The target is 7,8-dihydroneopterin aldolase from an Actinomycetes bacterium.

Target sequence: MDRITIRGLVARTSVGVSTEERARPQTVVIDIVIEADLAPAGRSDDLADTISYSEVTAEVAGLVASSSASLLEHLAERIATELLARHDARNVVVEIGKEPPPVPQDVAGISVRIERPGAPEV

Starting minibinder: GIISYEEITEDMFPLMFAEIEREGLPSLYFVGVLDKDGNFYTAELTKEQFEDIYKDFKKNKSEIISFFEKYDIDLEEVYKQ

Structure prediction before any mutation:
């Protein structure tokens, strides 16, 4: 069983498509673990195998960039759901934290961590 | 396409790091950026490069551009087809 670990995807929240709107960052850091049976490392010229790794990373980046990040729980659930559905994954763990805003010292950073198993083996 | 580190701009976000663990094989390491039009560019890193860039996320995005320059990293566009 192979494991894809995405460590420290850093994104800024964006609600608009304009360059000016991207200048208002609210930073999130995302860690993801995907457990799946990937194709054996054989087909270096097999575009499907290459797409499997690159497609996962591109999917996650795209979901984060296009989402309203006001509800971290929903973003984490959406990422997990998409990864389970698209990659026949056996298990997915998603953790999302915000870089802390200027808040009182007694408030730690806010994060969400979920784990979602895939369909049972038949 | 391919882009060089000299073509990476401050509006290329989000940044992503990926480690791929494979049973019985060495891990693969990647970094990637998304441009303003939604195109994703990625490069494979050595383990040492991955750990160097991953150490400190508190720096602004100019630090990440310096990482690409430091290691002379070229990024390849991901194609879906």
């Amino acid at each position: 069983m192979d494991r894809i670990t995405i460590r420290g995807l850093v994104a800024r929240t964006s609600v608009g498509v304009s360059t000016e709107e991207r200048a208002r960052p609210q930073t999130v850091v995302i860690d993801i673990v995907i457990e799946a049976d990937l194709a054996p490392a054989g087909r270096s010229d097999d575009l499907a195998d290459t797409i499997s790794y690159s497609e996962v990373t591109a999917e996650v980046a795209g979901l984060v960039a296009s989402s309203s990040a006001s509800l971290l729980e929903h973003l984490a659930e959406r990422i997990a759901t998409e990864l389970l559905a698209r990659h026949d994954a056996r298990n997915v763990v998603v953790e999302i934290g915000k870089e802390p805003p200027p808040v009182p010292q007694d408030v730690a950073g806010i994060s969400v961590r979920i784990e979602r198993p895939g369909a049972p083996e038949v | 396409g391919i882009i060089s580190y000299e073509e990476i701009t401050e509006d290329m976000f989000p940044l992503m790091f990926a480690e791929i663990e494979r049973e019985g094989l060495p891990s693969l390491y990647f970094v990637g950026v998304l441009d303003k039009d939604g195109n994703f560019y990625t490069a494979e890193l050595t383990k040492e490069q991955f750990e160097d860039i991953y150490k400190d996320f508190k720096k602004n995005k100019s630090e990440i551009i310096s990482f690409f320059e430091k290691y002379d990293i070229d990024l390849e566009e991901v194609y879906k087809q």

Every structure here is predicted, and every verdict on binding comes from scoring those models rather than from measurement.

## Design 1: Lysine in a loop

Q: What does L25→K do in a binder loop?

A: Computed binding stays about the same. L25 has no lasting contact with the target, whereas K25 forms a salt bridge with target D49 and a hydrogen bond to the backbone of target S44. Binder R22 also pairs with target D46. Such charge pairs may gain little over contact with water. The start remains the running best.

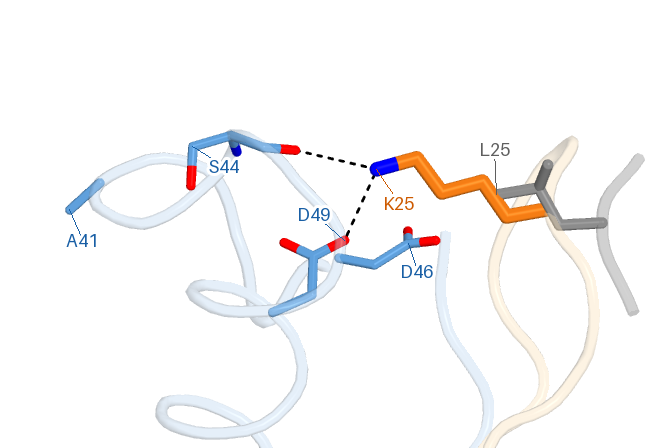
L25→K near target S44, D46 and D49, with the old side chain gray, the new one orange and target residues blue. Dashes in these pictures mark polar contacts in a single prediction; only those that persist from model to model count as bonds in the text.

## Design 2: Aromatics and a lysine

Q: How does L15→F/F17→Y/L25→K/F57→L fare?

A: It ranks about level with the start and is not kept. In the binder's first strand, F15 and Y17 preserve the backbone hydrogen bonds to target V10 and R7, though Y17 gives up contact with target G8. In the first helix, the smaller L57 only grazes target G8 and V10, where F57 rested. K25 pairs with target D46 and D49, so gains and losses may cancel.

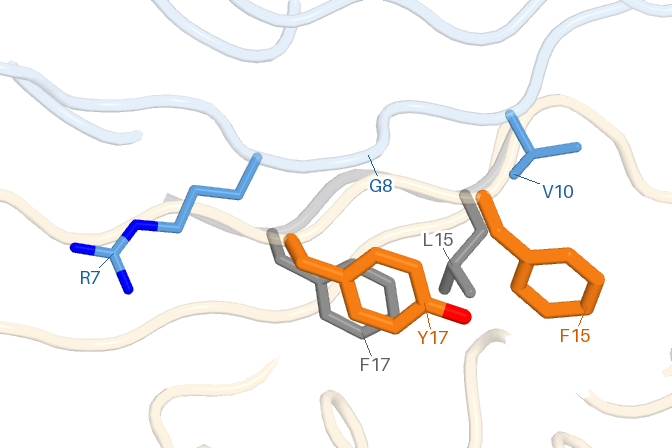
F17→Y and L15→F beside target R7, G8 and V10.

## Design 3: Larger side chains

Q: What comes of L15→F/F40→W/F57→Y/V78→L?

A: The modelled interface is essentially no better or worse. F15 loses the backbone bond to target V10, and Y57 leaves target G8 and V10 to brush V29. In the binder's third strand, W40 trades target T57 and A61 for L9 while keeping A58. In its second helix, L78 meets target E55 instead of S54. The added bulk seems merely to redistribute contacts, and the start stays.

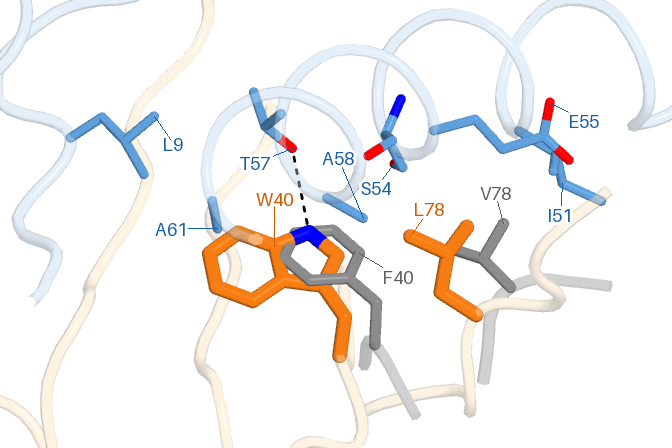
F40→W and V78→L among target L9, S54, E55, T57, A58 and A61.

## Design 4: Strands and a loop

Q: Where does L15→F/E21→D/K36→R/T42→N land?

A: It ranks far lower and is dropped. No reliable pose emerges, so only the old contacts can be read. Binder L15 and E21 bond to the backbones of target V10 and R3, and E21 also forms a salt bridge with R3. Loop residue K36 and third-strand T42 contribute little contact. Aspartate and asparagine generally suit strands poorly, which may matter, but no substitution can be singled out.

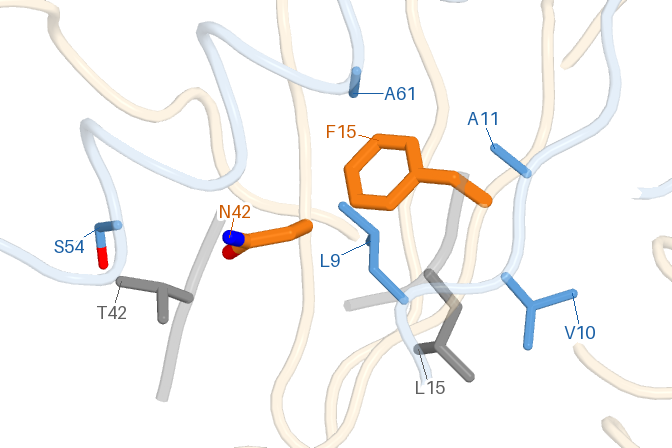
L15→F and T42→N with target L9, V10, A11, S54 and A61.

## Design 5: A leucine isomer

Q: Does L15→I change anything in the binder's first strand?

A: Predicted binding hardly moves. The backbone bond to target V10 goes, and I15 only skims target G8, L9 and V10. Binder F13 and A18 pick up contacts with target V10 and Y53, respectively, perhaps compensating. L15 stays.

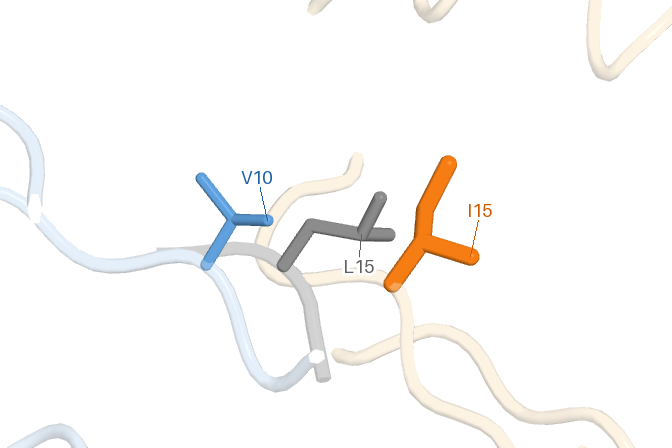
L15→I next to target V10.

## Design 6: A shorter acid

Q: What about E23→D, in the loop after that strand?

A: The score is much the same. Binder E23 hydrogen-bonds to the backbone of target M1, while the shorter D23 scarcely reaches M1 or D2. That bond to the target's chain end appears to be worth little. The running best is unchanged.

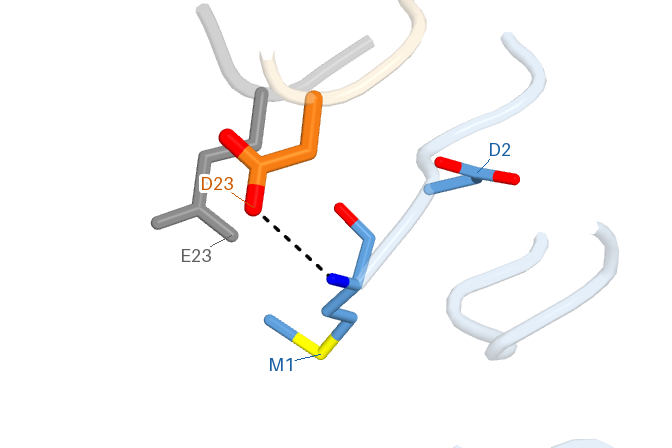
E23→D beside target M1 and D2.

## Design 7: A hydroxyl on the first helix

Q: What follows from F50→Y?

A: The modelled interface improves. Binder F50 only brushes target R7, but Y50 hydrogen-bonds to it, a natural role for the added hydroxyl. The pose also shifts. Binder A18 and F40 meet target Y53 and binder I20 meets target D49, while binder L15 and F57 lose their hold on target V10. Both the new bond and the repositioning may contribute. This becomes the running best.

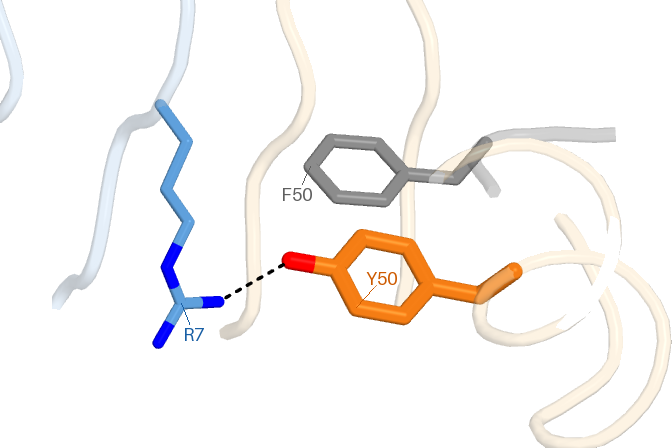
F50→Y alongside target R7.

## Design 8: Along two strands

Q: How does A18→N/E21→N/L28→H/V31→L compare?

A: It is far inferior by the score and is set aside. The prediction yields no dependable pose. In the running best, binder A18 lies against target Y53 and E21 grips target R3, while second-strand L28 and V31 only graze the target. Two asparagines could unsettle the pairing strand, and N21 cannot form a salt bridge, but these remain guesses.

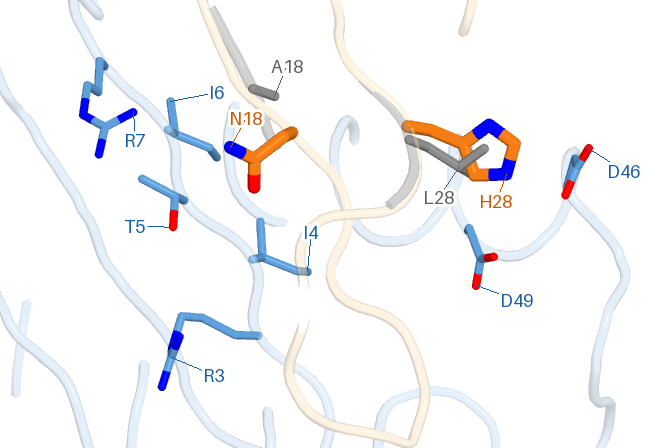
A18→N and L28→H, laid onto the earlier design's pose, near target R3 to R7, D46 and D49.

## Design 9: One methyl fewer

Q: What is the effect of I73→V, in the loop between the binder's helices?

A: Computed binding goes up sharply. I73 has no consistent target contact, but V73 makes a backbone hydrogen bond to target R12 in a shifted pose. Binder L15 regains its backbone bond to target V10 and nestles against it, and binder F17 settles onto target R7. Binder F40 and T42 let go of target Y53.

Isoleucine has the same backbone as valine, so the benefit is probably indirect, with the smaller side chain allowing a different fit. V73 joins Y50 in the running best.

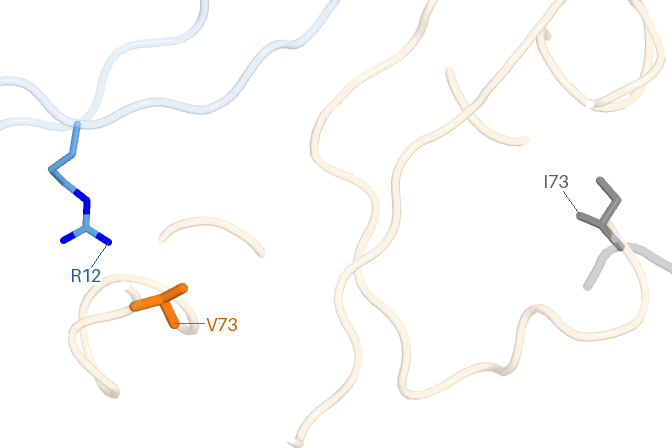
I73→V near target R12, with the old binder laid onto the new pose.

## Design 10: A hydroxyl on the second strand

Q: What does F30→Y bring?

A: The ranking is about unchanged. Either ring at binder position 30 rests against target Y53, and the hydroxyl finds no bonding partner on the target. The ring seems to be the useful part. F30 stays in the running best.

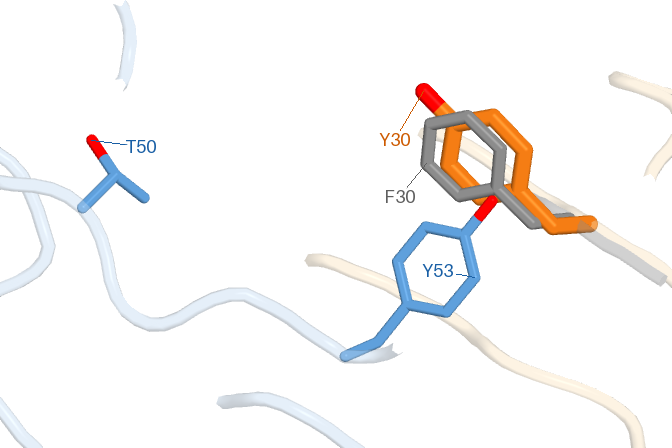
F30→Y near target T50 and Y53.

## Design 11: Lysine to leucine

Q: How does K61→L play out in the binder's first helix?

A: The modelled interface deteriorates badly. K61 lies along target E99 and forms a salt bridge with it, whereas L61 holds no stable contact here. The pose shifts, bringing binder F40 against target Y53, S54 and T57 and taking binder L15 and F57 off target V10. That rearrangement may cost more than the lost charge itself. The substitution is not kept.

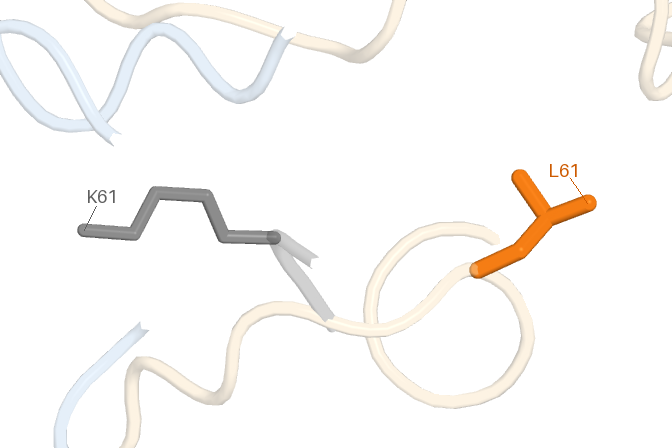
K61→L, with the old binder laid onto the new pose and no target residue close enough to draw.

## Design 12: Redistributing charge

Q: What happens with E21→K/E69→A/D72→E/Y79→K?

A: The combination is predicted to diminish binding greatly. In the binder's first strand, K21 keeps the backbone bond to target R3 but loses the salt bridge. In the first helix, A69 cannot make E69's hydrogen bond to target T27. Loop residue E72 does gain a salt bridge with target R12.

In the second helix, Y79 covers target L9, V10, T57, A58 and A61 and bonds to the backbone of V10, while K79 merely grazes A58. Neighboring binder L75 and E76 lose contacts too. Removing the ring from this largely nonpolar patch is a plausible cause, though it is not tested alone. The running best stands.

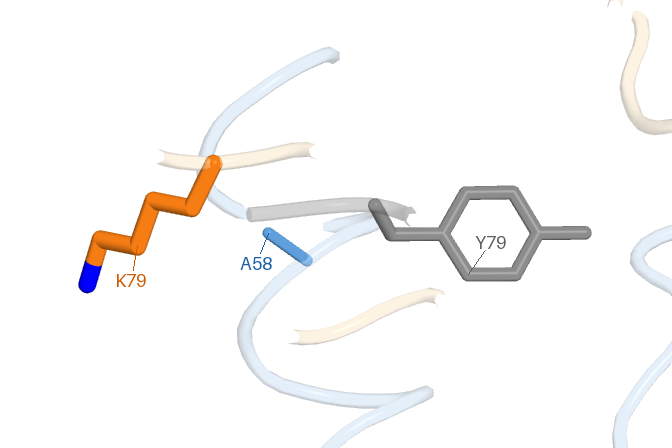
Y79→K near target A58, with the old binder laid onto the new pose.

## Design 13: Strand, loop and helix

Q: What is the verdict on F30→Y/K36→L/K61→L/F68→V?

A: This design is superior by the score. Binder Y30 stays against target Y53, and loop residue L36, like K36, has no regular target contact. In the first helix, L61 replaces the salt bridge with nonpolar contact against target V29 and E99. V68 leans on target R12, whereas F68 touched target V10 and made a backbone bond to R12.

Alone, F30→Y is neutral and K61→L is very costly, so context matters. The smaller V68 may help the helix seat L61, but no variant isolates this. All four substitutions enter the running best.

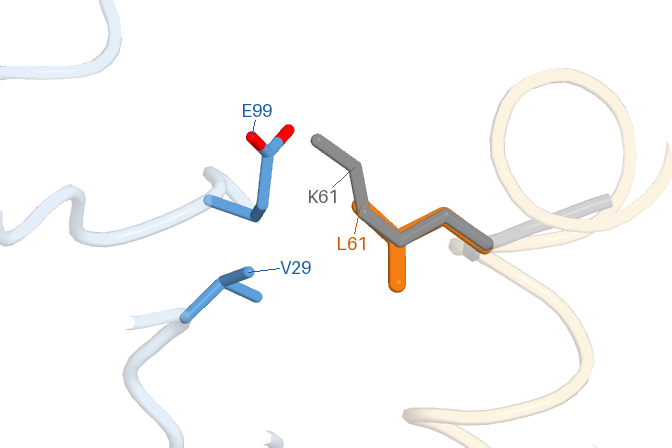
K61→L beside target V29 and E99.

## Design 14: Tyrosine to lysine

Q: What does Y54→K do in the binder's first helix?

A: Computed binding goes down steeply. Y54 lies against target R7, and K54 puts a positive charge beside that arginine. The pose shifts, and binder L15, F17 and F57 lose side-chain contact with target V10, R7 and G8, respectively. Repulsion and the missing ring probably both contribute. Y54 is retained.

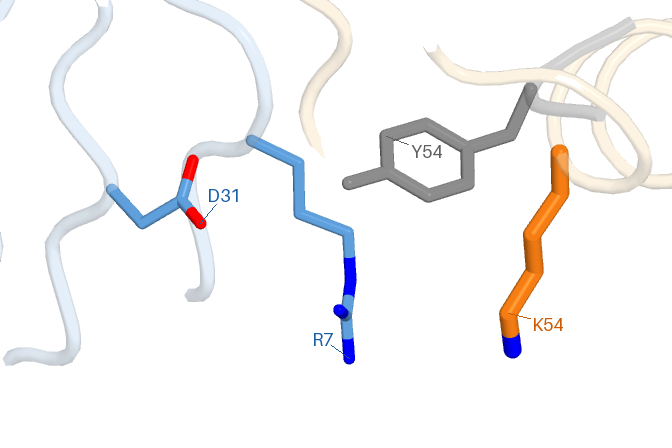
Y54→K near target R7 and D31.

## Design 15: Bulk and a charge reversal

Q: How does F17→W/A18→L/E23→K/Y50→W rank?

A: Lower than the running best, which stays. In the binder's first strand, W17 and L18 keep their predecessors' contacts with target R7 and Y53. Loop residue K23 loses the bond to target M1, and W50, like Y50 in this pose, hardly meets target R7. Binder I20 and Y30 come off target Y53, and binder L15 loses its backbone bond to target V10. Crowding is possible, but the blame cannot be assigned.

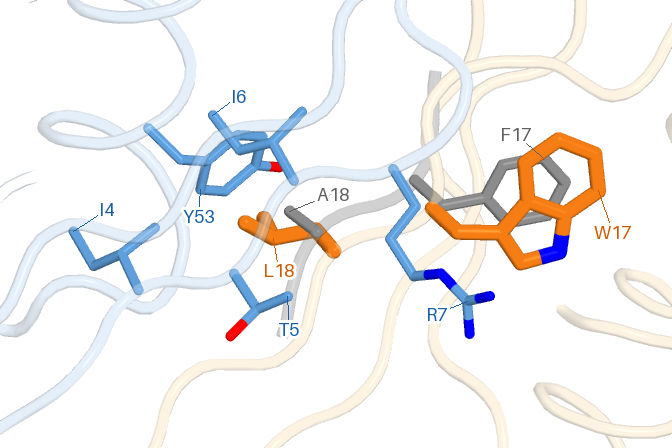
F17→W and A18→L with target I4 to R7 and Y53.

## Design 16: Serine in the second helix

Q: Does E76→S make a difference?

A: Very little, by the score. Binder E76 rests on target G62 and A65, which the shorter S76 only skims. Neither offers a charged partner, and this contact appears dispensable. E76 stays.

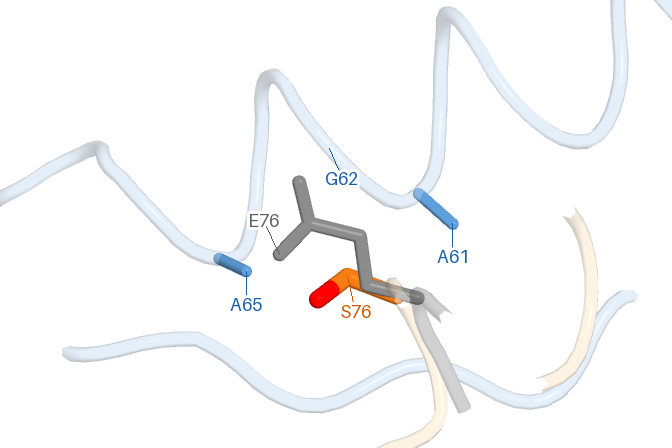
E76→S facing target A61, G62 and A65.

## Design 17: Histidine in the first strand

Q: What results from L15→H?

A: Predicted binding goes down. Binder H15 keeps both the backbone bond and the side-chain contact with target V10, though binder L75 loses touch with target R12. A polar ring may suit valine less well than leucine does, but the contacts explain little. L15 is kept.

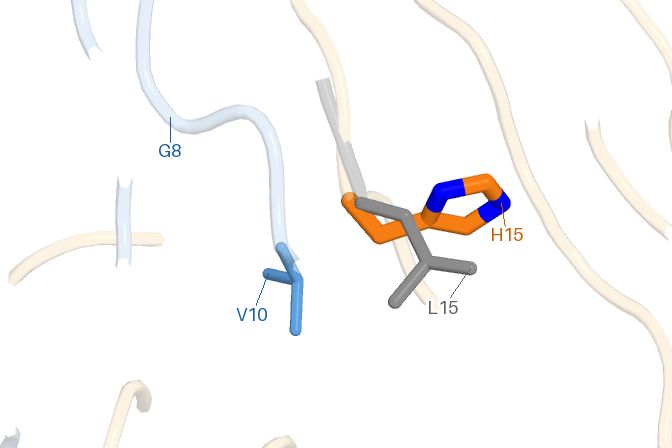
L15→H beside target G8 and V10.

## What this target wants

The overall best is design 13, which carries F30→Y/K36→L/F50→Y/K61→L/F68→V/I73→V. It ranks far above the start and has a confidently predicted interface.

Final minibinder: GIISYEEITEDMFPLMFAEIEREGLPSLYYVGVLDLDGNFYTAELTKEQYEDIYKDFKKNLSEIISFVEKYDVDLEEVYKQ

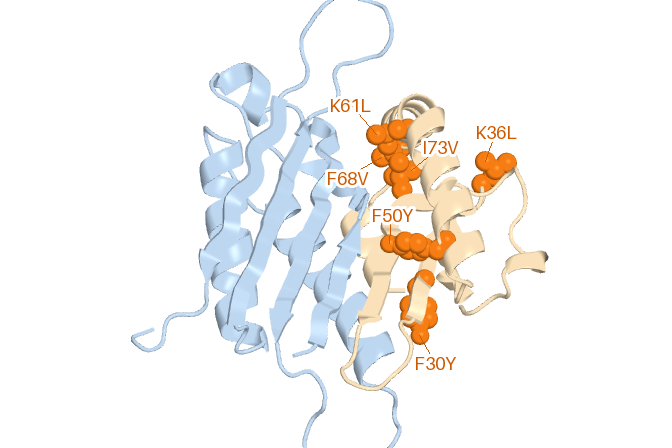
The whole final complex, with the target pale blue, the binder pale orange and side chains that differ from the start as orange spheres.

The predictions favor a binder strand whose positions 15, 17, 19 and 21 pair through the backbone with target V10, R7, T5 and R3. They prefer a nonpolar side chain at 15 and rings at 17 and 54 against target R7. Binder M16, A18, I20 and an aromatic at 30 gather around target Y53.

On the helices, the best model puts binder F57 over target G8 and V10, L61 against target V29 and E99, and Y79 on the patch formed by target L9, T57, A58 and A61. Binder V68, D72 and L75 flank target R12, and binder E69 bonds to target T27. Tyrosine at 50 and valine at 73 each raise computed binding, apparently in part by changing the pose.

The predictions argue against lysine at binder position 54, histidine at 15, and leucine at 61 without its accompanying substitutions. Replacing E21 or Y79 looks risky, although that evidence comes only from combinations. Extra salt bridges from position 25 bring no predicted gain. What the models seem to reward most is a fit that seats the pairing strand and the helices together.